Side-chain replacements at a nanobody interface with cyclomaltodextrin glucanotransferase

A tryptophan on a strand of cyclomaltodextrin glucanotransferase from Bacillota is the most distinctive residue of the site considered here, offering a binder both a broad aromatic face and a hydrogen-bonding nitrogen. The binder is a nanobody of 113 residues. All structures and effects described are model predictions, untested by experiment.

The target sequence is: MVTFGRTQVATRFFVNNAYTNYGQSLYIVGNIAELGNWNPDKAVGCFFNNTASIANYPTWFYDISLPAGTRIEYKYIKKDAAGNVVWESGSNHVYTTVTNGTGTVVDTW

The starting nanobody is: DVQLVESGGGLVQPGGSLRLSCAASESYFRNAPIAWYRQGPGEQRELVAVIAGPDYTQYADSVKGRFTISRDNAKNMVYLLMSNLRPEDTAVYYCNRLNEEPWGQGTQVTVSS

Predicted starting complex, target first:
Amino acid sequence: MVTFGRTQVATRFFVNNAYTNYGQSLYIVGNIAELGNWNPDKAVGCFFNNTASIANYPTWFYDISLPAGTRIEYKYIKKDAAGNVVWESGSNHVYTTVTNGTGTVVDTW
Amino acid sequence: DVQLVESGGGLVQPGGSLRLSCAASESYFRNAPIAWYRQGPGEQRELVAVIAGPDYTQYADSVKGRFTISRDNAKNMVYLLMSNLRPEDTAVYYCNRLNEEPWGQGTQVTVSS
């Protein structure tokens, strides 16, 4: 898919209560190319959980450049080095990116 | 007002094969992770297979190598091809977007001699 003229905006995602086993990391995957078109092998991450002024385990964060004014659907996943995937429970998260500036999203695993 | 219709179940002998189908209204399955589940007698519903993105699949260990999940986005259909069926595969099979509700009526698969 080719998208012309689409403005990108920074979005900071926070995920609370995301407990992982040793070797697992947190990623986001969703319904647009910038979120991997639902393919866990193209999921975005690995989220950070050790940034004292921003987020500490079990809170994770990641900054992603996304198309402006765009409705997205997504889930978080946990992945280990072997590629094993644990999908977040429940319905997909839904968010519409801001039209300018920066966005912040706060979710809970 | 999503309508989920599972079909293709039936009675089959051990070692047999069945192909289950799952239809949903219009674009419900398009661009979403889709899963098959099953619920045996007196059991909780368990995840059997996931299809996500163009080429990503994931299976429960109990069915790996015997079941294949696939989808046809143009027809808004998802399939589960079941091979080498065993009596313990007897269950009502359900499809949906991964971890979402509501559930359809399911399709009964019975594996017995």
């Amino acid at each position: 898919m080719v998208t012309f003229g689409r403005t990108q905006v920074a979005t900071r995602f926070f995920v609370n209560n995301a407990y992982t086993n040793y070797g697992q990391s947190l990623y986001i995957v969703g319904n647009i190319a910038e979120l991997g078109n639902w393919n866990p092998d193209k999921a975005v991450g690995c989220f950070f959980n050790n940034t004292a002024s921003i987020a500490n385990y079990p809170t994770w964060f990641y900054d992603i450049s996304l198309p402006a004014g765009t409705r997205i659907e997504y889930k978080y996943i946990k992945k280990d080095a072997a590629g094993n995937v644990v999908w977040e429970s429940g319905s997909n998260h839904v968010y519409t990116t801001v039209t300018n500036g920066t966005g912040t999203v706060v979710d809970t695993w | 007002d999503v309508q989920l219709v599972e079909s293709g179940g039936g009675l089959v002998q051990p070692g047999g094969s069945l192909r289950l189908s799952c239809a949903a209204s219009e674009s419900y399955f398009r661009n979403a992770p889709i899963a098959w589940y099953r619920q045996g007698p007196g059991e909780q519903r368990e995840l059997v297979a996931v299809i996500a993105g163009p080429d990503y699949t994931q299976y429960a260990d109990s069915v790996k190598g015997r079941f294949t999940i696939s989808r046809d986005n143009a027809k808004n259909m998802v399939y589960l091809l079941m091979s080498n069926l065993r009596p313990e595969d007897t269950a009502v099979y359900y499809c949906n977007r991964l971890n979402e509700e509501p559930w359809g009526q399911g399709t009964q698969v019975t594996v017995s001699s």

Numbering is sequential along each chain and follows no antibody scheme. The strand tryptophan is target W87, and a loop supplies another, W38. At the start, binder P33 in CDR1 rests against both, while A52, Q58 and L98 also meet W87. Binder Y56 in CDR2 lies against target P40 and V85, and CDR3 runs along the target loop from E88 to N92. Each mutant is compared with the parent, meaning the best design so far.

With N31H in place, the binder appears to roughly match the parent in predicted binding. In CDR1, N31 makes a backbone hydrogen bond to target W38, whereas histidine only grazes that residue, and binder Y56 loses its contact with target V85. These losses seem to cost little, and the parent is kept.

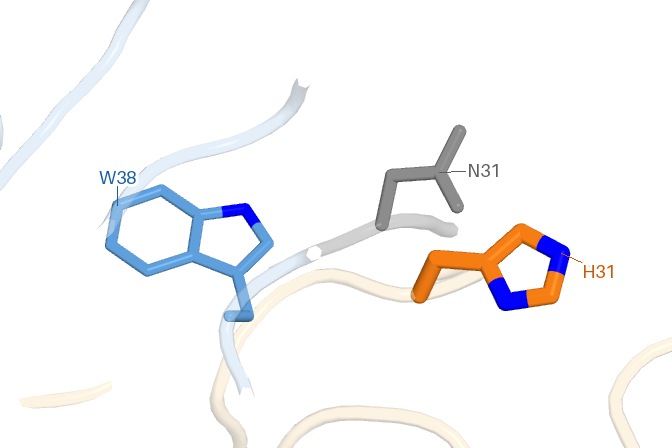
N31H is shown beside target W38, with the old side chain in gray, the new one in orange and the target residue in blue. Each close-up shows one of several predicted models, with close polar atoms joined by dashes; the description keeps to bonds found in a majority of the models.

The sequence containing Y56N is predicted to bind the target far more loosely. Tyrosine lies against target P40 and V85, but the asparagine mutant cannot be placed reliably on the target. A short polar amide is probably a poor substitute for a broad ring against these nonpolar side chains.

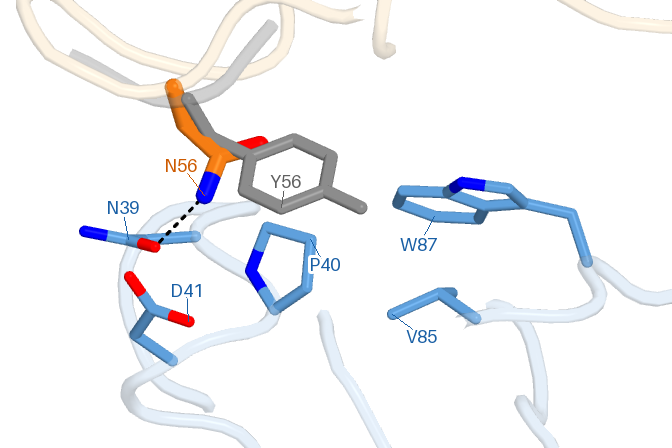
Y56N is shown with target N39, P40, D41, V85 and W87.

If we introduce N31T, what we expect to see is essentially steady binding. Like histidine, threonine gives up the backbone hydrogen bond and makes only a glancing contact with target W38. Position 31 thus seems tolerant of quite different shapes, but the replacement brings no advantage and N31 stays.

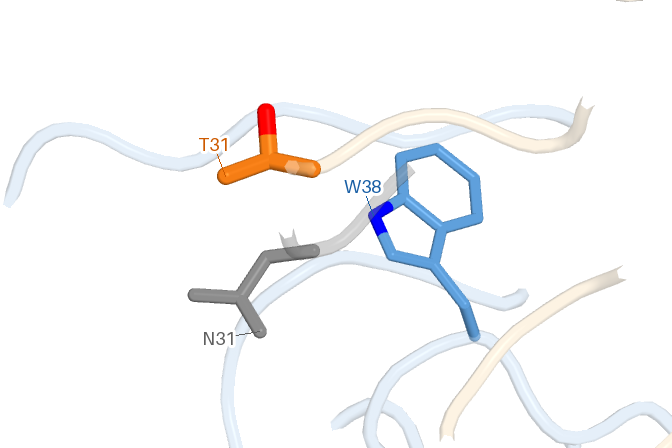
N31T is shown next to target W38.

There is reason to expect that Y56G makes binding to the target much weaker. Glycine removes the side chain that covers target P40 and V85, and no dependable model of the complex emerges. Lost packing surface is a likely cause, perhaps compounded by a more flexible CDR2.

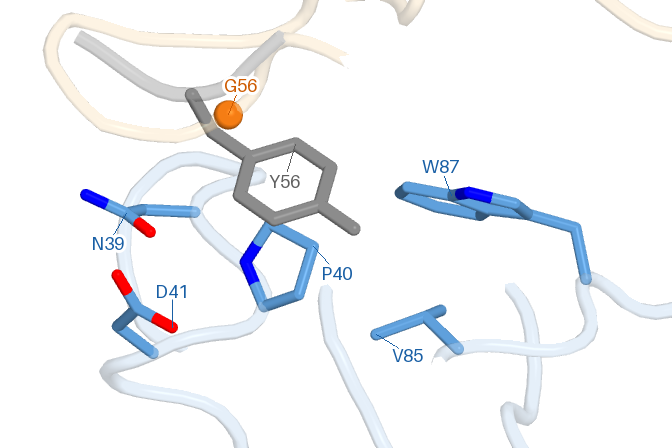
The Y56G mutant is laid onto the parent's pose, near target P40, V85 and W87.

With A32Q in place, the binder appears to outbind the parent in the model. Alanine at this CDR1 position scarcely reaches target W38, while glutamine hydrogen-bonds to target E73 and N92. Its length and amide tip plausibly let it engage polar groups that a methyl group cannot. Elsewhere, binder A52 gains contact with W38, although P33 loses W87, Y56 loses V85, and binder R97 gives up its salt bridge to E73. The exchange is favorable overall, and A32Q is carried forward.

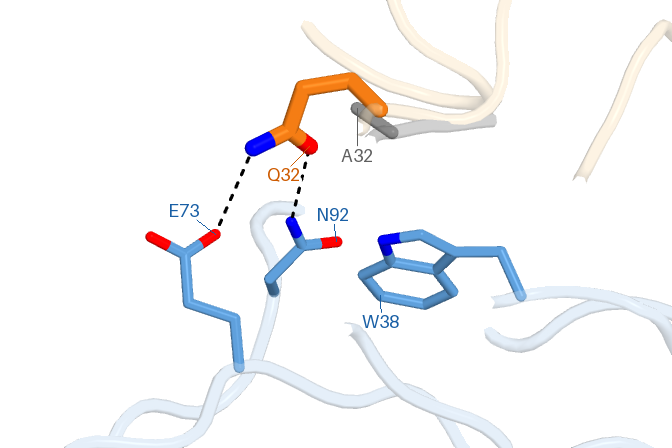
A32Q is shown with target W38, E73 and N92.

The sequence containing Y56F/L98F is computed to bind far more loosely than the new parent. In that parent, Y56 lies along target N39, P40 and D41, and L98 in CDR3 rests on target W87. The mutant has no well-defined bound arrangement. Removing the tyrosine hydroxyl may matter, or a rigid ring at 98 may crowd W87, but the two effects cannot be separated.

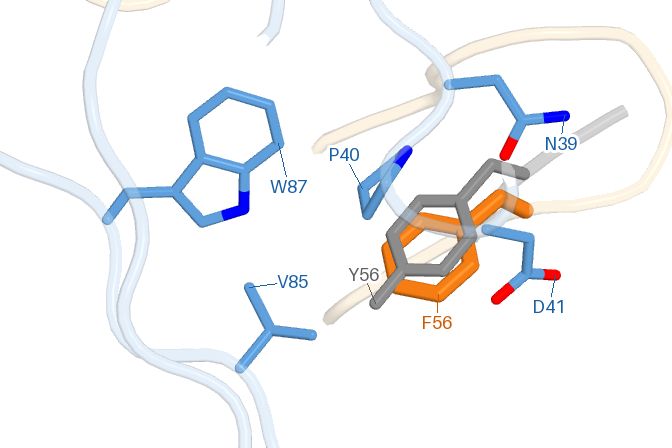
The Y56F replacement is shown with target N39, P40, D41, V85 and W87.

If we introduce Y56I, the prediction is much looser binding. The ring that lies along target N39 to D41 gives way to a branched aliphatic group, and the binder's placement becomes uncertain. Hydrophobic character alone therefore seems insufficient, with the reach or flatness of tyrosine probably contributing.

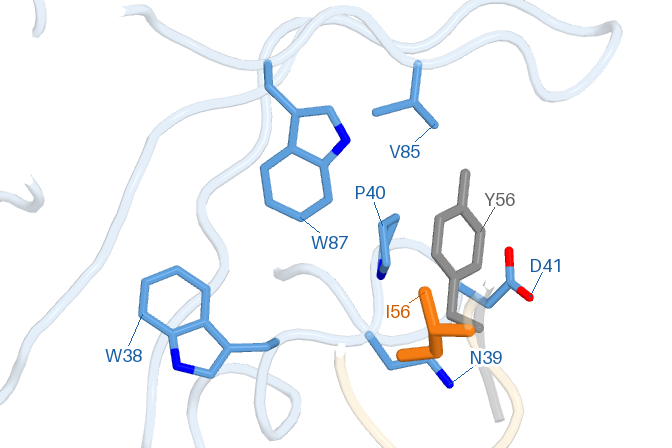
The Y56I mutant is superimposed on the parent's pose, with target W38 to D41, V85 and W87.

There is reason to expect that P33F makes binding much weaker. Proline sits against target W38 in the parent, and with phenylalanine no credible complex is obtained. Although aromatic rings often pair well with tryptophan, this one may be too large for the space, and the replacement also removes proline's restraint on the CDR1 backbone.

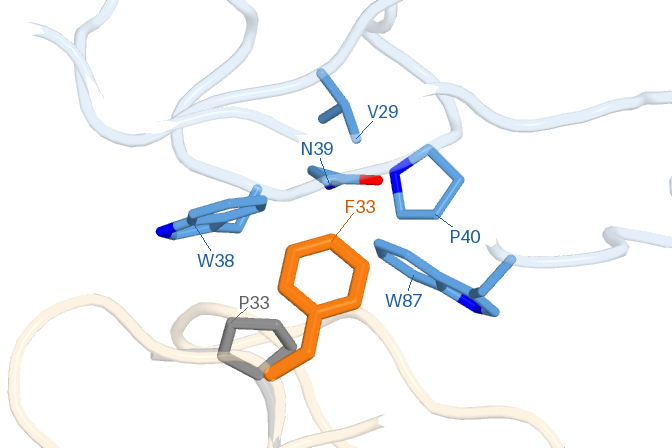
The P33F mutant is laid onto the parent's pose, among target V29, W38, N39, P40 and W87.

With Y56P in place, the binder appears to underperform the parent in predicted binding. It adopts a different pose, in which residue 56 has left target N39, P40 and D41 and only brushes target N92. Proline presumably cannot reproduce the tyrosine's packing and may reshape CDR2, so the parent again stands.

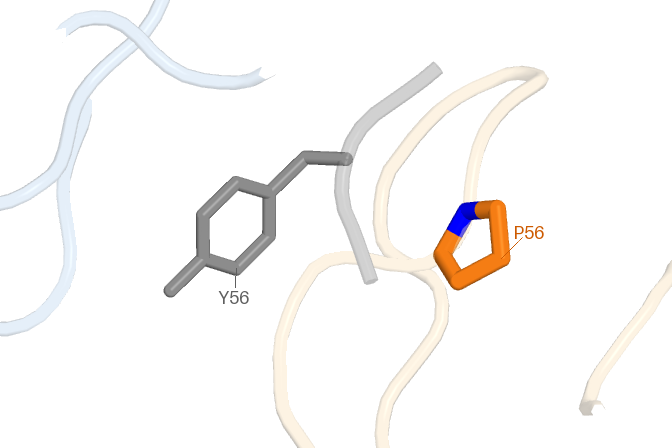
Y56P is shown with the parent laid onto the mutant's pose, and no target residue is near enough to be drawn.

The sequence containing G53T is predicted to bind far more loosely. Glycine in CDR2 skims the target loop at N37, W38 and N39, whereas the threonine mutant has no trustworthy docked position. Light contact need not mean spare room: the loop may pass too close to admit a branched side chain, or CDR2 may need a conformation that favors glycine.

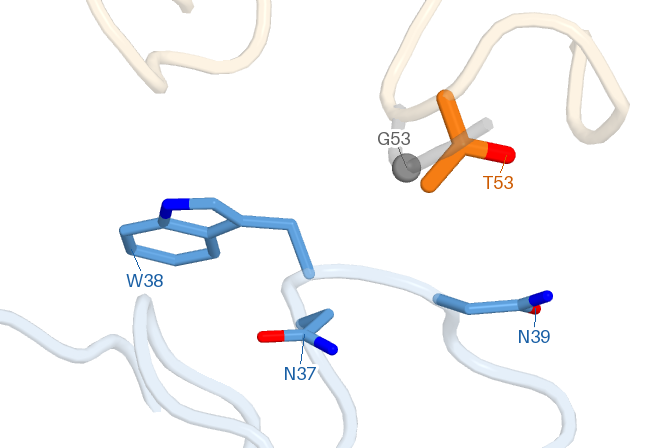
G53T is shown beside target N37, W38 and N39.

If we introduce L98Y/N99S, what we expect to see is much looser binding. In the parent's CDR3, L98 rests on target W87, while N99 contacts target S89 and hydrogen-bonds to the backbone of E88 and, through its own backbone, to that of G90. The mutant cannot be positioned with confidence. Tyrosine may be too bulky or serine too short, and neither replacement is tested alone.

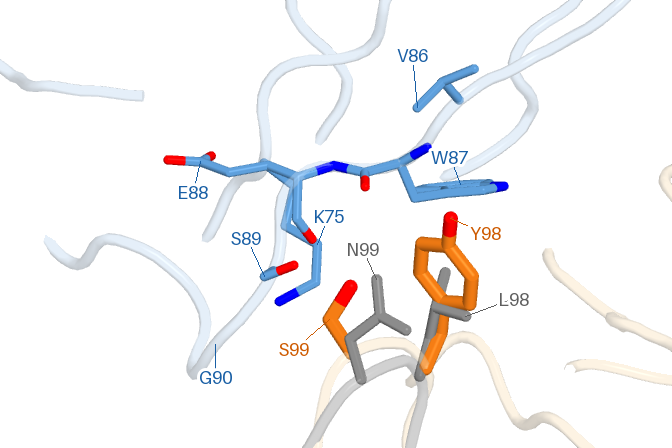
The L98Y/N99S mutant is laid onto the parent's pose, with target K75 and V86 to G90.

There is reason to expect that Y28F/N99G makes binding much stronger. Residue 28 in CDR1 has no persistent target contact as either tyrosine or phenylalanine. Glycine at 99 gives up the asparagine's hydrogen bonds and only skirts target S89 and G90. Around it, packing increases: binder L98 meets target K75, P33 regains W87, and binder N31 settles against W38. At the same time, binder N31 loses hydrogen bonds to W38 and to the target's own N31, and A52 parts from W38.

Glycine may let CDR3 relax so that neighboring residues seat better, but the contacts do not clearly explain so large a gain, and neither replacement can be credited alone. Both pass into the parent.

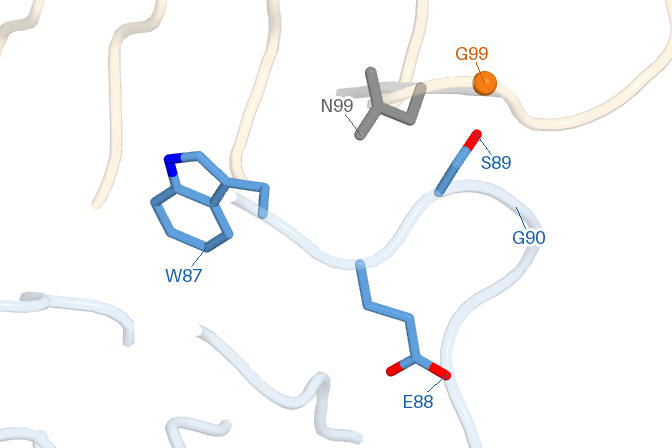
The N99G replacement is shown with target W87, E88, S89 and G90.

With E100L in place, the binder appears to fall far short of the parent in modelled binding. Glutamate in CDR3 both touches and hydrogen-bonds to target S91. Leucine still lies against target G90 and S91, but its side chain cannot form that bond, and binder L98 also loses a backbone hydrogen bond to target S89. A new contact between binder Q32 and target W38 does not compensate. This polar loop seems to prefer a polar partner, and E100 is retained.

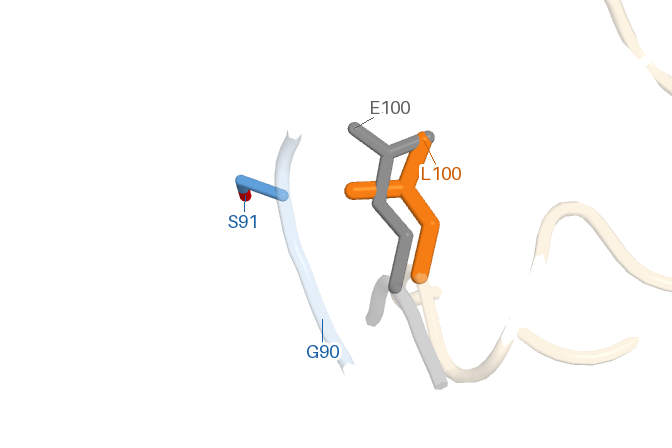
E100L is shown beside target G90 and S91.

The sequence containing A52V/Y56K is expected to bind far more loosely. In the parent, A52 sits against target W87 and Y56 against target P40, but the mutant yields no reliable bound structure. Valine could overfill the space beside the tryptophan, and a flexible, charged lysine is unlikely to mimic a ring. The single replacements at 56 suggest that lysine could suffice for the loss, leaving the effect of valine unknown.

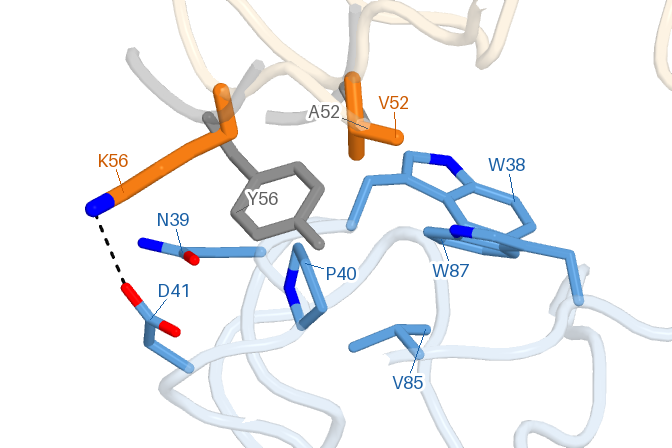
A52V/Y56K is shown with target W38 to D41, V85 and W87.

If we introduce P33L, the model anticipates much looser binding. Proline now touches both target W38 and W87, and with leucine the binding geometry is left unresolved. As with phenylalanine, a larger hydrophobic group is no substitute, which suggests that proline's compactness or its rigid backbone is what suits this position.

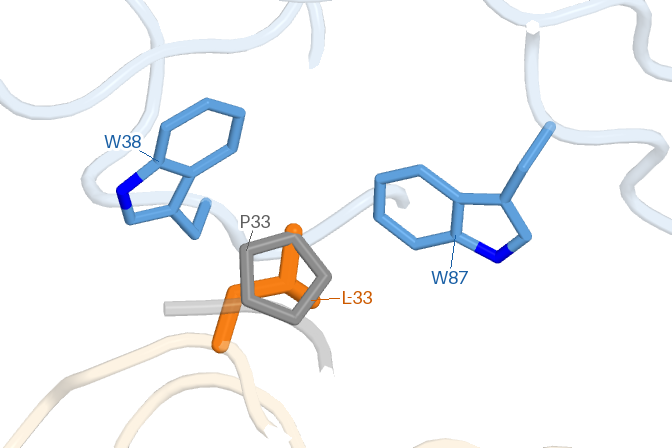
P33L is shown with target W38 and W87.

There is reason to expect that P54D makes binding to the target stronger. Proline at this CDR2 position has only marginal contact with target N37 and N39. Aspartate lies against N39, hydrogen-bonds to it and forms a salt bridge with target K42, although binder E100 loses its hydrogen bond to target S91. A short acidic side chain seems well matched to the amide and positive charge on this loop, and P54D is kept.

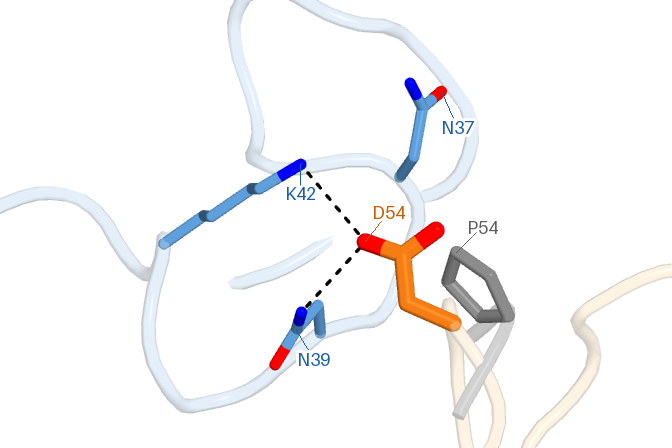
P54D is shown with target N37, N39 and K42.

The best design overall carries Y28F/A32Q/P54D/N99G. It is predicted to bind far better than the starting nanobody, and its interface is modelled with confidence.

Its sequence is: DVQLVESGGGLVQPGGSLRLSCAASESFFRNQPIAWYRQGPGEQRELVAVIAGDDYTQYADSVKGRFTISRDNAKNMVYLLMSNLRPEDTAVYYCNRLGEEPWGQGTQVTVSS

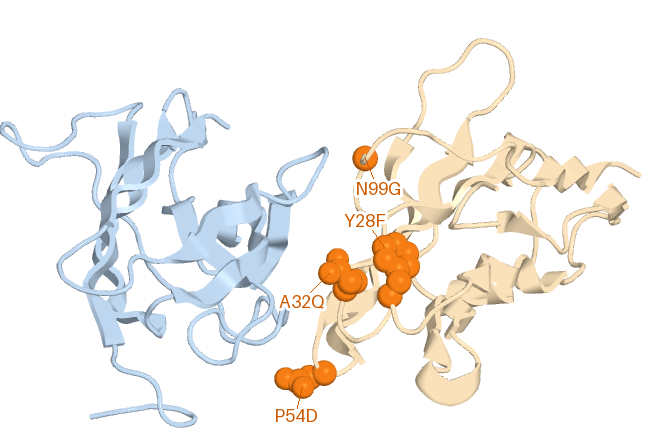
The whole final complex is shown with the target in pale blue, the binder in pale orange and the side chains that differ from the start as orange spheres.

Taken together, the predictions favor a binder that surrounds target W87 with nonpolar side chains of modest size. Binder P33, V50, A52 and L98 provide this surface, with P33 also meeting target W38 and L98 reaching target K75, while binder Q58 hydrogen-bonds to W87 and the backbone of V85. Along the target loop from W38 to K42, they favor glycine at 53, whose backbone bonds to that of W38, aspartate at 54 facing N39 and K42, and tyrosine at 56 against P40 and D41.

At the target loop from E88 to N92, the favored residues are glutamine at 32, which reaches N92, and glutamate at 100 beside S91, with the backbone of L98 bonding to S89 and G90. Glycine at 99 is favored in combination with phenylalanine at 28, and position 31 tolerates histidine or threonine in the starting design. The predictions argue against larger side chains at 33 or 53, leucine at 100, and the loss of tyrosine at 56. Aromatic residues at 98 and valine at 52 also warrant caution, though they are seen only alongside other replacements.